# Designing a minibinder against a tautomerase-like protein

The target was a 4-oxalocrotonate tautomerase-like domain-containing protein from Pseudomonadota.

Target sequence: MPIIRITVPEGTELSKKDIIRTEIKSAVLRTLAPKETKYDYVSVSEAHGVIGDGLPVVDVDLRPGREAERKKALVDAIARILFDALNVDSKDIYVLFRENVAENHYTGGSPLPEWKPASHLDSSDQ

Starting binder: HLIIILLKKKLKKLKKKLKKYKKKMKKKLKKLAKKVKKNPGPPPENNDPDDEMTPEEAEYAVTKVRYQGKKRRMLRAIAATAAAIAALLA

A model of the two together, with the target as the first chain:
């Protein structure tokens, strides 16, 4: 399960933070495609800073194995979501992916298995 | 007193909008759940719970997340409007 942390400026409206959290979770589902969706690992926090000078920042912690196309699609979706919610230019958004081996991720007291793409999916079919 | 009348009208409209939205989205989610059942992915190679979701599973999950988010925001607006009325009547 990917963990997404979004940092926005102090004073960002609660409704905007809620929209950002909801929409980024939806983007994660469409791009990184985690099978388990029981827990909400997308959170928004406030920090001292301004748009275009240190904020917004998005940290993505996940297992290895997601293809570059999936990561790029998520970056593009985050940029659209943050533009719609905060009126921020994509040039002012920092997204950091941090990959760590599957056994260093724990949920429910157990380590995660390796993440694998669907083995039967063939992109030749539309 | 005029403000209270306007807020009560706003509260009634918000509740009606939420009821309509819940009905619409529950029907949509039911249809998508049937699509998920009709389009199971291959069995996981080793019972891995983190295998990739199917496109139908993804559409269902995205729709559910957006529904829950918008429902939560509408409920918050209703609660805020009701609190404003209560404060003015106190």

All structures, and every judgement that a swap strengthened, weakened or preserved binding, came from computation rather than measurement.

## The binder's loop and second helix

Round 1 made three swaps in the binder: glutamate 45 to aspartate, methionine 53 to histidine and valine 62 to isoleucine. Glu45 had grazed target Lys116 and Ser119, Met53 had rested on target Ala33 and Lys35, and Val62 on target Ser26, Leu29 and Arg30. Predicted binding was essentially unchanged, and the starting sequence remained the working design. Asp45 made no lasting contact, Ile62 kept valine's neighbours, and His53 lay against target Leu29 and Ala33 while hydrogen-bonding to nearby target backbone.

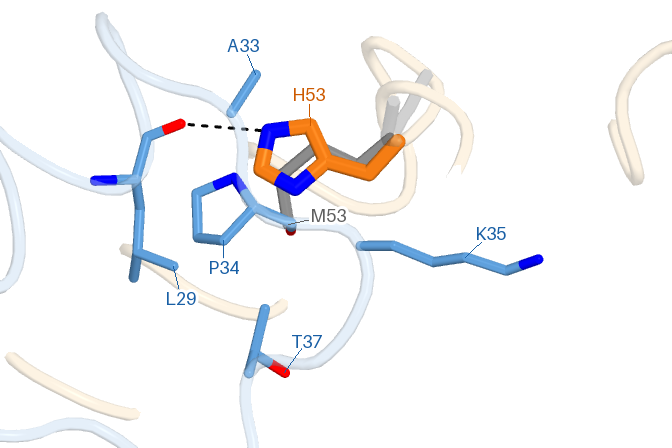
Methionine 53 to histidine near target Leu29, Ala33 and Lys35, with the old side chain gray, the new one orange and target residues blue. Dashes in these pictures mark polar contacts in a single prediction; some don't hold up in repeat predictions, and the text doesn't count them.

Round 2 changed glutamate 57 to tyrosine in the second helix, where Glu57 had formed a salt bridge with target Lys35. The result was a predicted loss. The variant could not be placed reliably on the target, perhaps because a neutral ring cannot replace that charge pair.

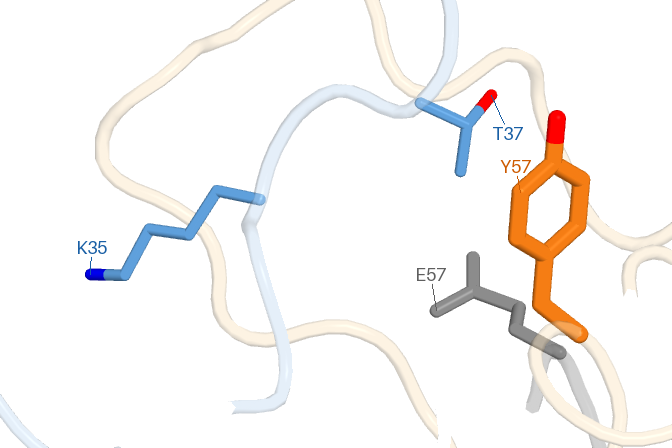
Glutamate 57 to tyrosine, with target Lys35 and Thr37.

Round 3 changed valine 65 to asparagine farther along the helix, where Val65 had sat against Thr22 and Lys25 of a target helix. This brought a large predicted gain, and the variant became the working design. Asn65 still leaned on Lys25 but now hydrogen-bonded to target Ser26 and the backbone of Thr22. Its amide probably satisfied polar groups that valine could only cover. In the loop, binder Asp51 also gained a backbone-to-backbone hydrogen bond with target Lys116.

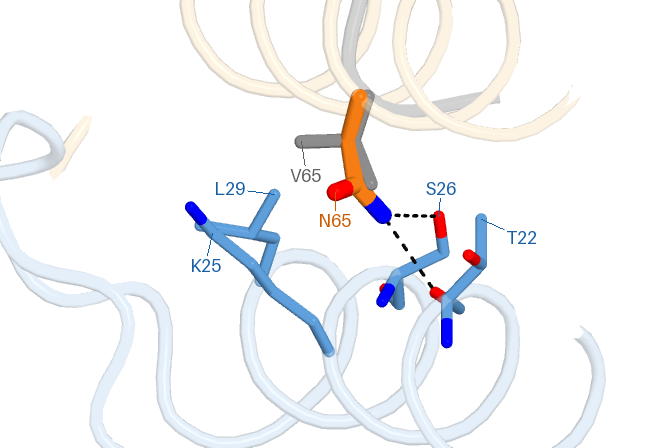
Valine 65 to asparagine, with target Thr22, Lys25 and Ser26.

Round 4 took arginine 72 to valine. Also on the second helix, Arg72 had paired with target Asp18 and hydrogen-bonded to Thr22, though close to the positive charge of target Arg21. Predicted binding was greatly reduced. Val72 held no consistent contact, suggesting that arginine's polar bonds had outweighed any repulsion.

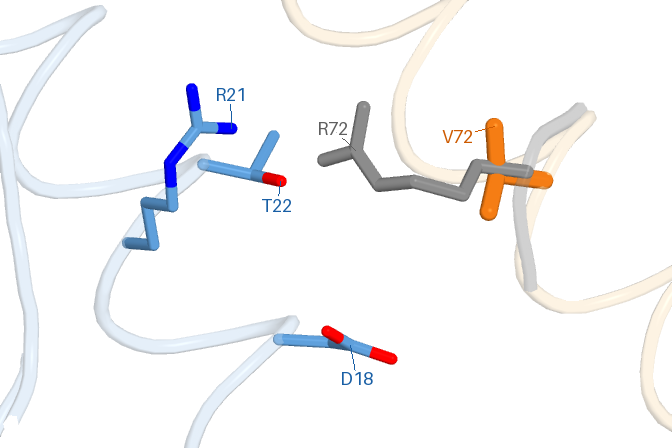
Arginine 72 to valine, with target Asp18, Arg21 and Thr22.

Round 5 combined aspartate 51 to glutamate, asparagine 65 to phenylalanine and arginine 72 to glutamine. Asp51 had paired with target Arg63 and used its backbone to bond to target Lys35, Trp115 and Lys116, while Asn65 and Arg72 had held the target helix between Asp18 and Ser26. The combination was far inferior by the score and gave no dependable model of the complex. Three polar sites changed together, so none could be singled out.

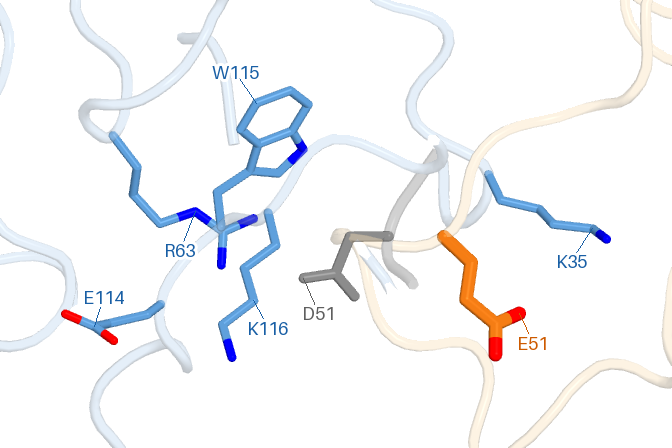
Aspartate 51 to glutamate, with target Lys35, Arg63, Trp115 and Lys116.

Round 6 changed aspartate 50 to glutamate, asparagine 65 to glutamine and arginine 76 to tryptophan. Asp50, in the loop, had touched target Ala118; on the helix, Asn65 had bonded to target Thr22 and Ser26, and Arg76 had lain on target Leu14. Predicted binding was reduced. Glu50 paired with target Arg63 and bonded to Trp115, but binder Asp51 lost those same links. Trp76 covered target Leu14 and Asp18, while Gln65 touched target Thr22 and Lys25 without hydrogen bonds. The new contacts apparently did not repay those lost.

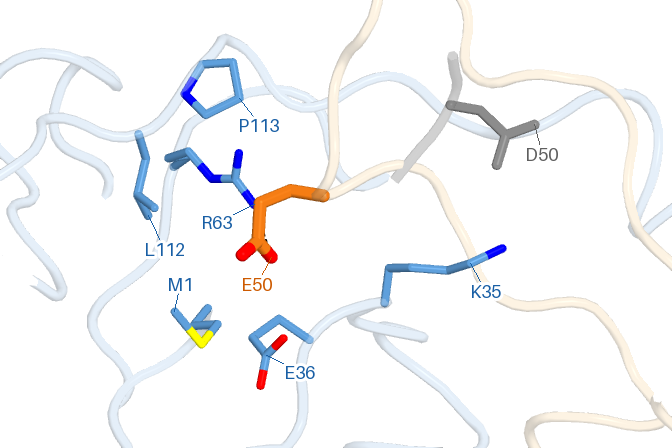
Aspartate 50 to glutamate near target Met1, Arg63 and Pro113, with the old binder laid onto the new pose.

Round 7 brought together glutamate 45 to lysine, alanine 58 to aspartate and glycine 69 to alanine. Glu45 had rested on target Ser119; on the helix, Ala58 had only brushed target Leu29, and Gly69 target Asp18 and Thr22. The set was predicted to be strongly deleterious. No trustworthy pose emerged to explain why, though a charge beside hydrophobic Leu29 was one possibility.

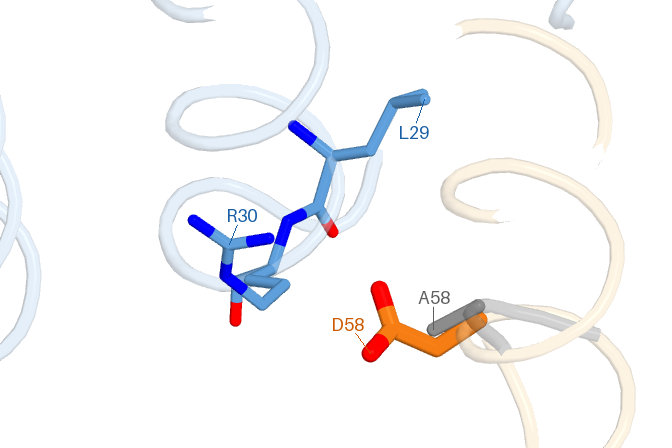
Alanine 58 to aspartate near target Leu29 and Arg30, with the variant laid onto the earlier design's pose.

## Around target Arg70 and Leu29

Round 8 changed glutamate 52 to tryptophan in the loop. Glu52 had nestled among target Ala33, Trp115, Pro117 and Ala118, forming a salt bridge with Arg70 and a hydrogen bond to the Ala118 backbone. A large predicted loss followed. Trp52 made neither bond and lay against target Ala118, His120 and Leu121, while neighbouring loop contacts rearranged. Hydrophobic bulk seemed a poor substitute for the carboxylate.

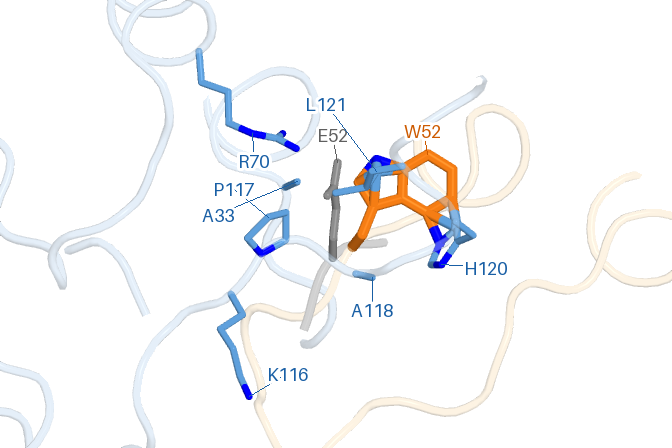
Glutamate 52 to tryptophan, with target Arg70, Ala118, His120 and Leu121.

Round 9 tried alanine 58 to isoleucine, where the small methyl group had just reached target Leu29. The swap was predicted to be neutral and was not kept. Ile58 met target Arg30 and binder Met53 reached target Pro34, but binder Asp51 lost its hydrogen bond to target Trp115, so the changes may have cancelled.

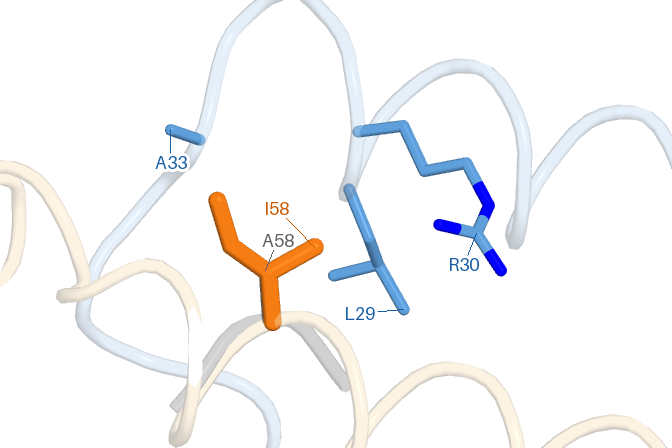
Alanine 58 to isoleucine, with target Leu29, Arg30 and Ala33.

## From target Asp18 to Lys35

Round 10 changed asparagine 65 to aspartate, replacing the amide that had bonded to target Ser26 and the Thr22 backbone. Predicted binding was sharply reduced, and the binder's placement became uncertain. Aspartate has nearly the same shape but is charged and cannot donate a hydrogen bond to a backbone carbonyl, which probably mattered here.

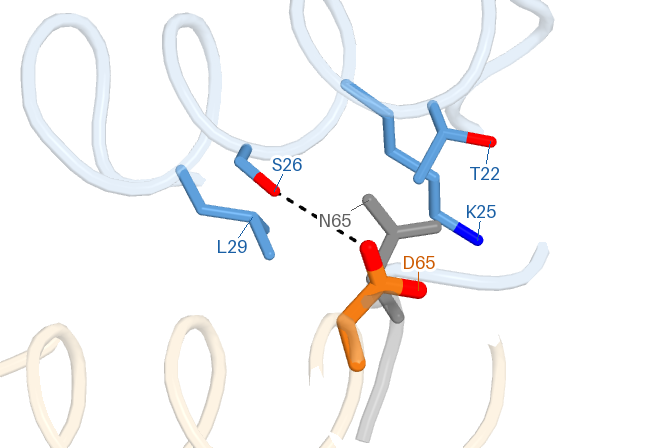
Asparagine 65 to aspartate, with target Thr22, Lys25 and Ser26.

Round 11 swapped arginine 72 to histidine, at the position that had engaged target Asp18 and Thr22. This was far inferior by the score. His72 only skimmed Asp18, and binder Asp51 lost contacts with target Lys35, Arg63 and Trp115. Like valine, histidine presumably lacked the necessary reach and positive charge.

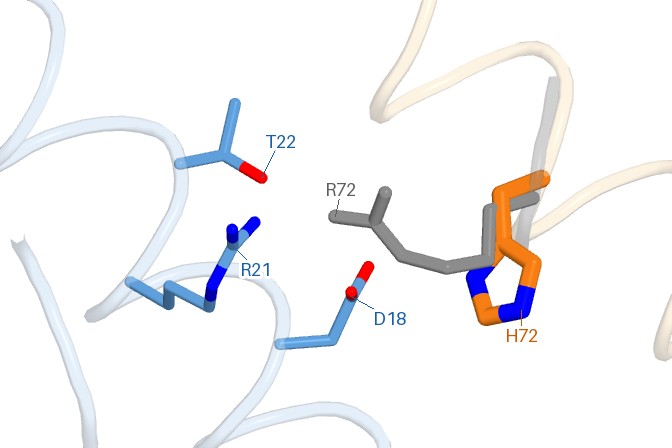
Arginine 72 to histidine, with target Asp18, Arg21 and Thr22.

Round 12 changed glutamate 57 to isoleucine, at the salt bridge with target Lys35. The predicted loss was large, and no convincing bound arrangement was found. Together with the tyrosine result, this suggested that the negative charge helped position the binder.

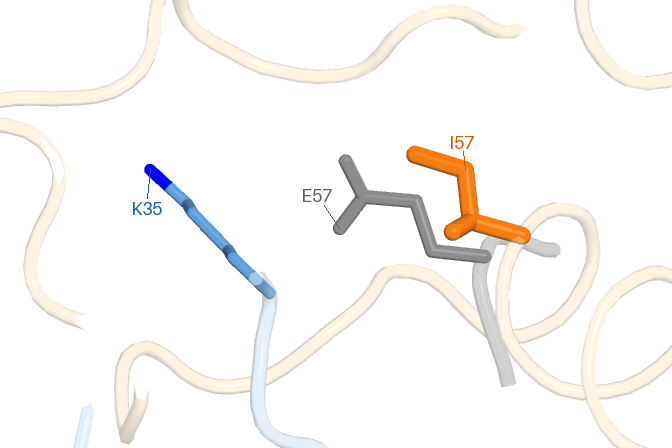
Glutamate 57 to isoleucine, with target Lys35.

## The Arg70 site and the helix around target Ser26

Round 13 took glutamate 52 to glutamine, an amide of similar size to the acid that had bonded to target Arg70 and the Ala118 backbone. The swap was predicted to be highly deleterious. Gln52 made only a hydrogen bond to Arg70, and binder Asp48 and Asp51 lost their salt bridges. The charge at 52 may therefore have organised the surrounding loop.

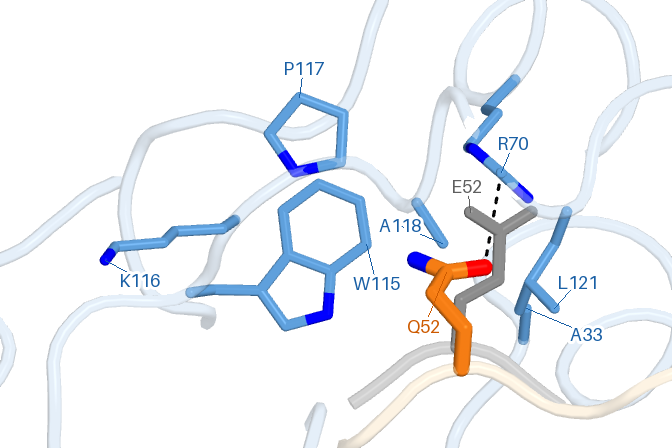
Glutamate 52 to glutamine, with target Arg70, Trp115 and Ala118.

Round 14 changed valine 62 to methionine, on the helix face lying against target Ser26, Leu29 and Arg30. Predicted binding was reduced. Met62 touched the same residues, while binder Met53 gained contact with target Lys35 and binder Asp51 lost its bond to target Trp115. These small shifts did not clearly explain the result.

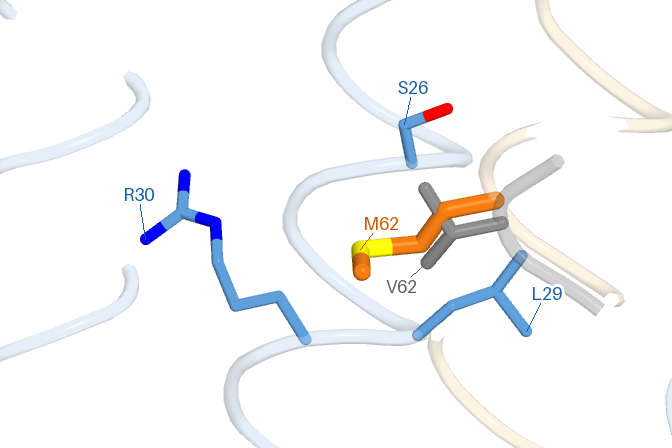
Valine 62 to methionine, with target Ser26, Leu29 and Arg30.

Round 15 tried asparagine 65 to leucine, where Asn65 had leaned on target Lys25 and bonded to Thr22 and Ser26. It gave a large predicted loss and no reliable pose. Leucine is close in size, but its side chain cannot hydrogen-bond, again pointing to the amide's importance.

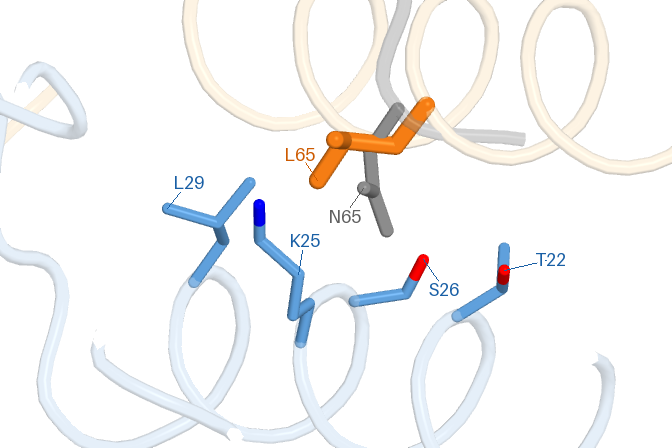
Asparagine 65 to leucine, with target Thr22, Lys25 and Ser26.

Round 16 changed glutamate 52 to arginine, where Glu52 had paired with target Arg70 beside Trp115 and Ala118. By the score, the variant was much inferior. Arg52 sat near Arg70, the binder shifted on the target, and binder Asp48 and Asp51 lost their salt bridges. Replacing attraction with repulsion was the likely cause.

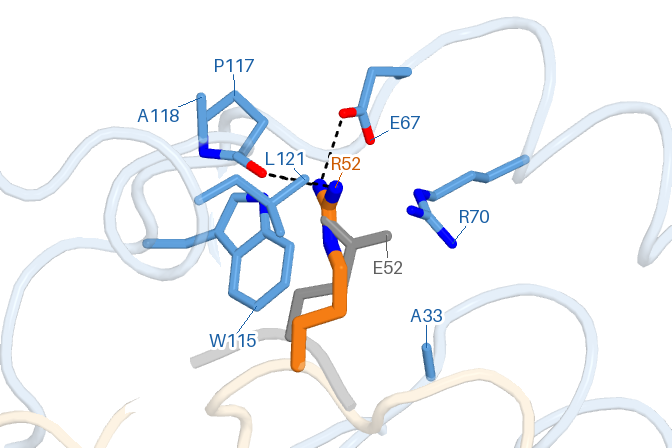
Glutamate 52 to arginine, with target Glu67, Arg70, Trp115 and Ala118.

Round 17 combined glutamate 52 to aspartate, alanine 58 to isoleucine and arginine 66 to asparagine. Glu52 had held target Arg70 and Ala118, Ala58 had brushed target Leu29, and Arg66, on the helix, had paired with target Glu23 while close to the like charge of target Arg30. Predicted binding was improved, and all three swaps entered the working design.

Asp52 preserved the bonds to target Arg70 and Ala118, Ile58 lay against target Arg30 and Ala33, and Asn66 hydrogen-bonded to target Ser26. Binder Asn46 and Asp48 settled onto target Pro113, and Asp48 left target Lys116 for Arg63, which lost its bridge to binder Asp51. Relief of repulsion near Arg30 or a better-seated loop may have helped. No single swap could be credited, and Ile58 alone had been neutral.

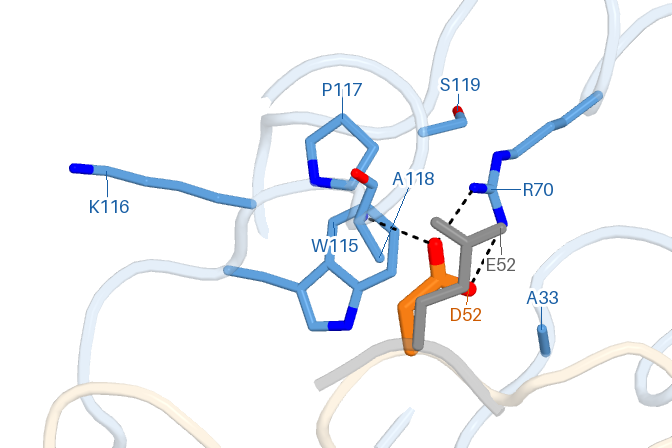
Glutamate 52 to aspartate, with target Arg70, Trp115 and Ala118.

## The whole interface

The best design came from round 17. It carried Asn65 from round 3 together with Asp52, Ile58 and Asn66, was far superior to the start by the score, and had a confidently predicted interface.

Final binder: HLIIILLKKKLKKLKKKLKKYKKKMKKKLKKLAKKVKKNPGPPPENNDPDDDMTPEEIEYAVTKNNYQGKKRRMLRAIAATAAAIAALLA

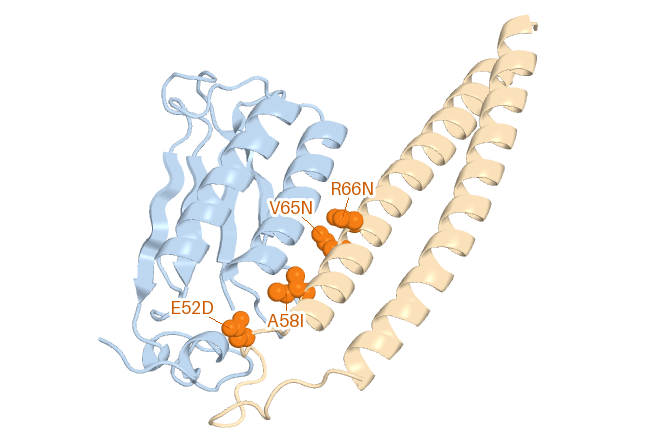
The final complex, with the target pale blue, the binder pale orange and side chains that differ from the start as orange spheres.

The predictions favoured a binder whose polar groups closely matched the target's. In the loop, that meant an acid at binder position 52, either glutamate or aspartate, facing target Arg70 and the Ala118 backbone, with nearby aspartates meeting target Arg63. Along the binder's helix, they favoured glutamate at 57 for target Lys35, the short amide of asparagine at 65 for target Thr22 and Ser26, and a long, positive arginine at 72 for target Asp18 and Thr22.

Between these sites, binder Met53, Ile58 and Val62 covered the target surface around Leu29, Arg30 and Ala33. Alanine or isoleucine suited position 58, and valine suited 62 better than methionine, with isoleucine tolerated in a combination. Binder Asn66 offered another partner for target Ser26, though it was never tested alone.

The predictions argued against removing the charges at binder positions 52, 57 and 72, reversing the charge at 52, or putting an acidic or hydrophobic side chain at 65. At 52 and 65, even a near-identical shape brought a large predicted loss when its charge and hydrogen bonding differed.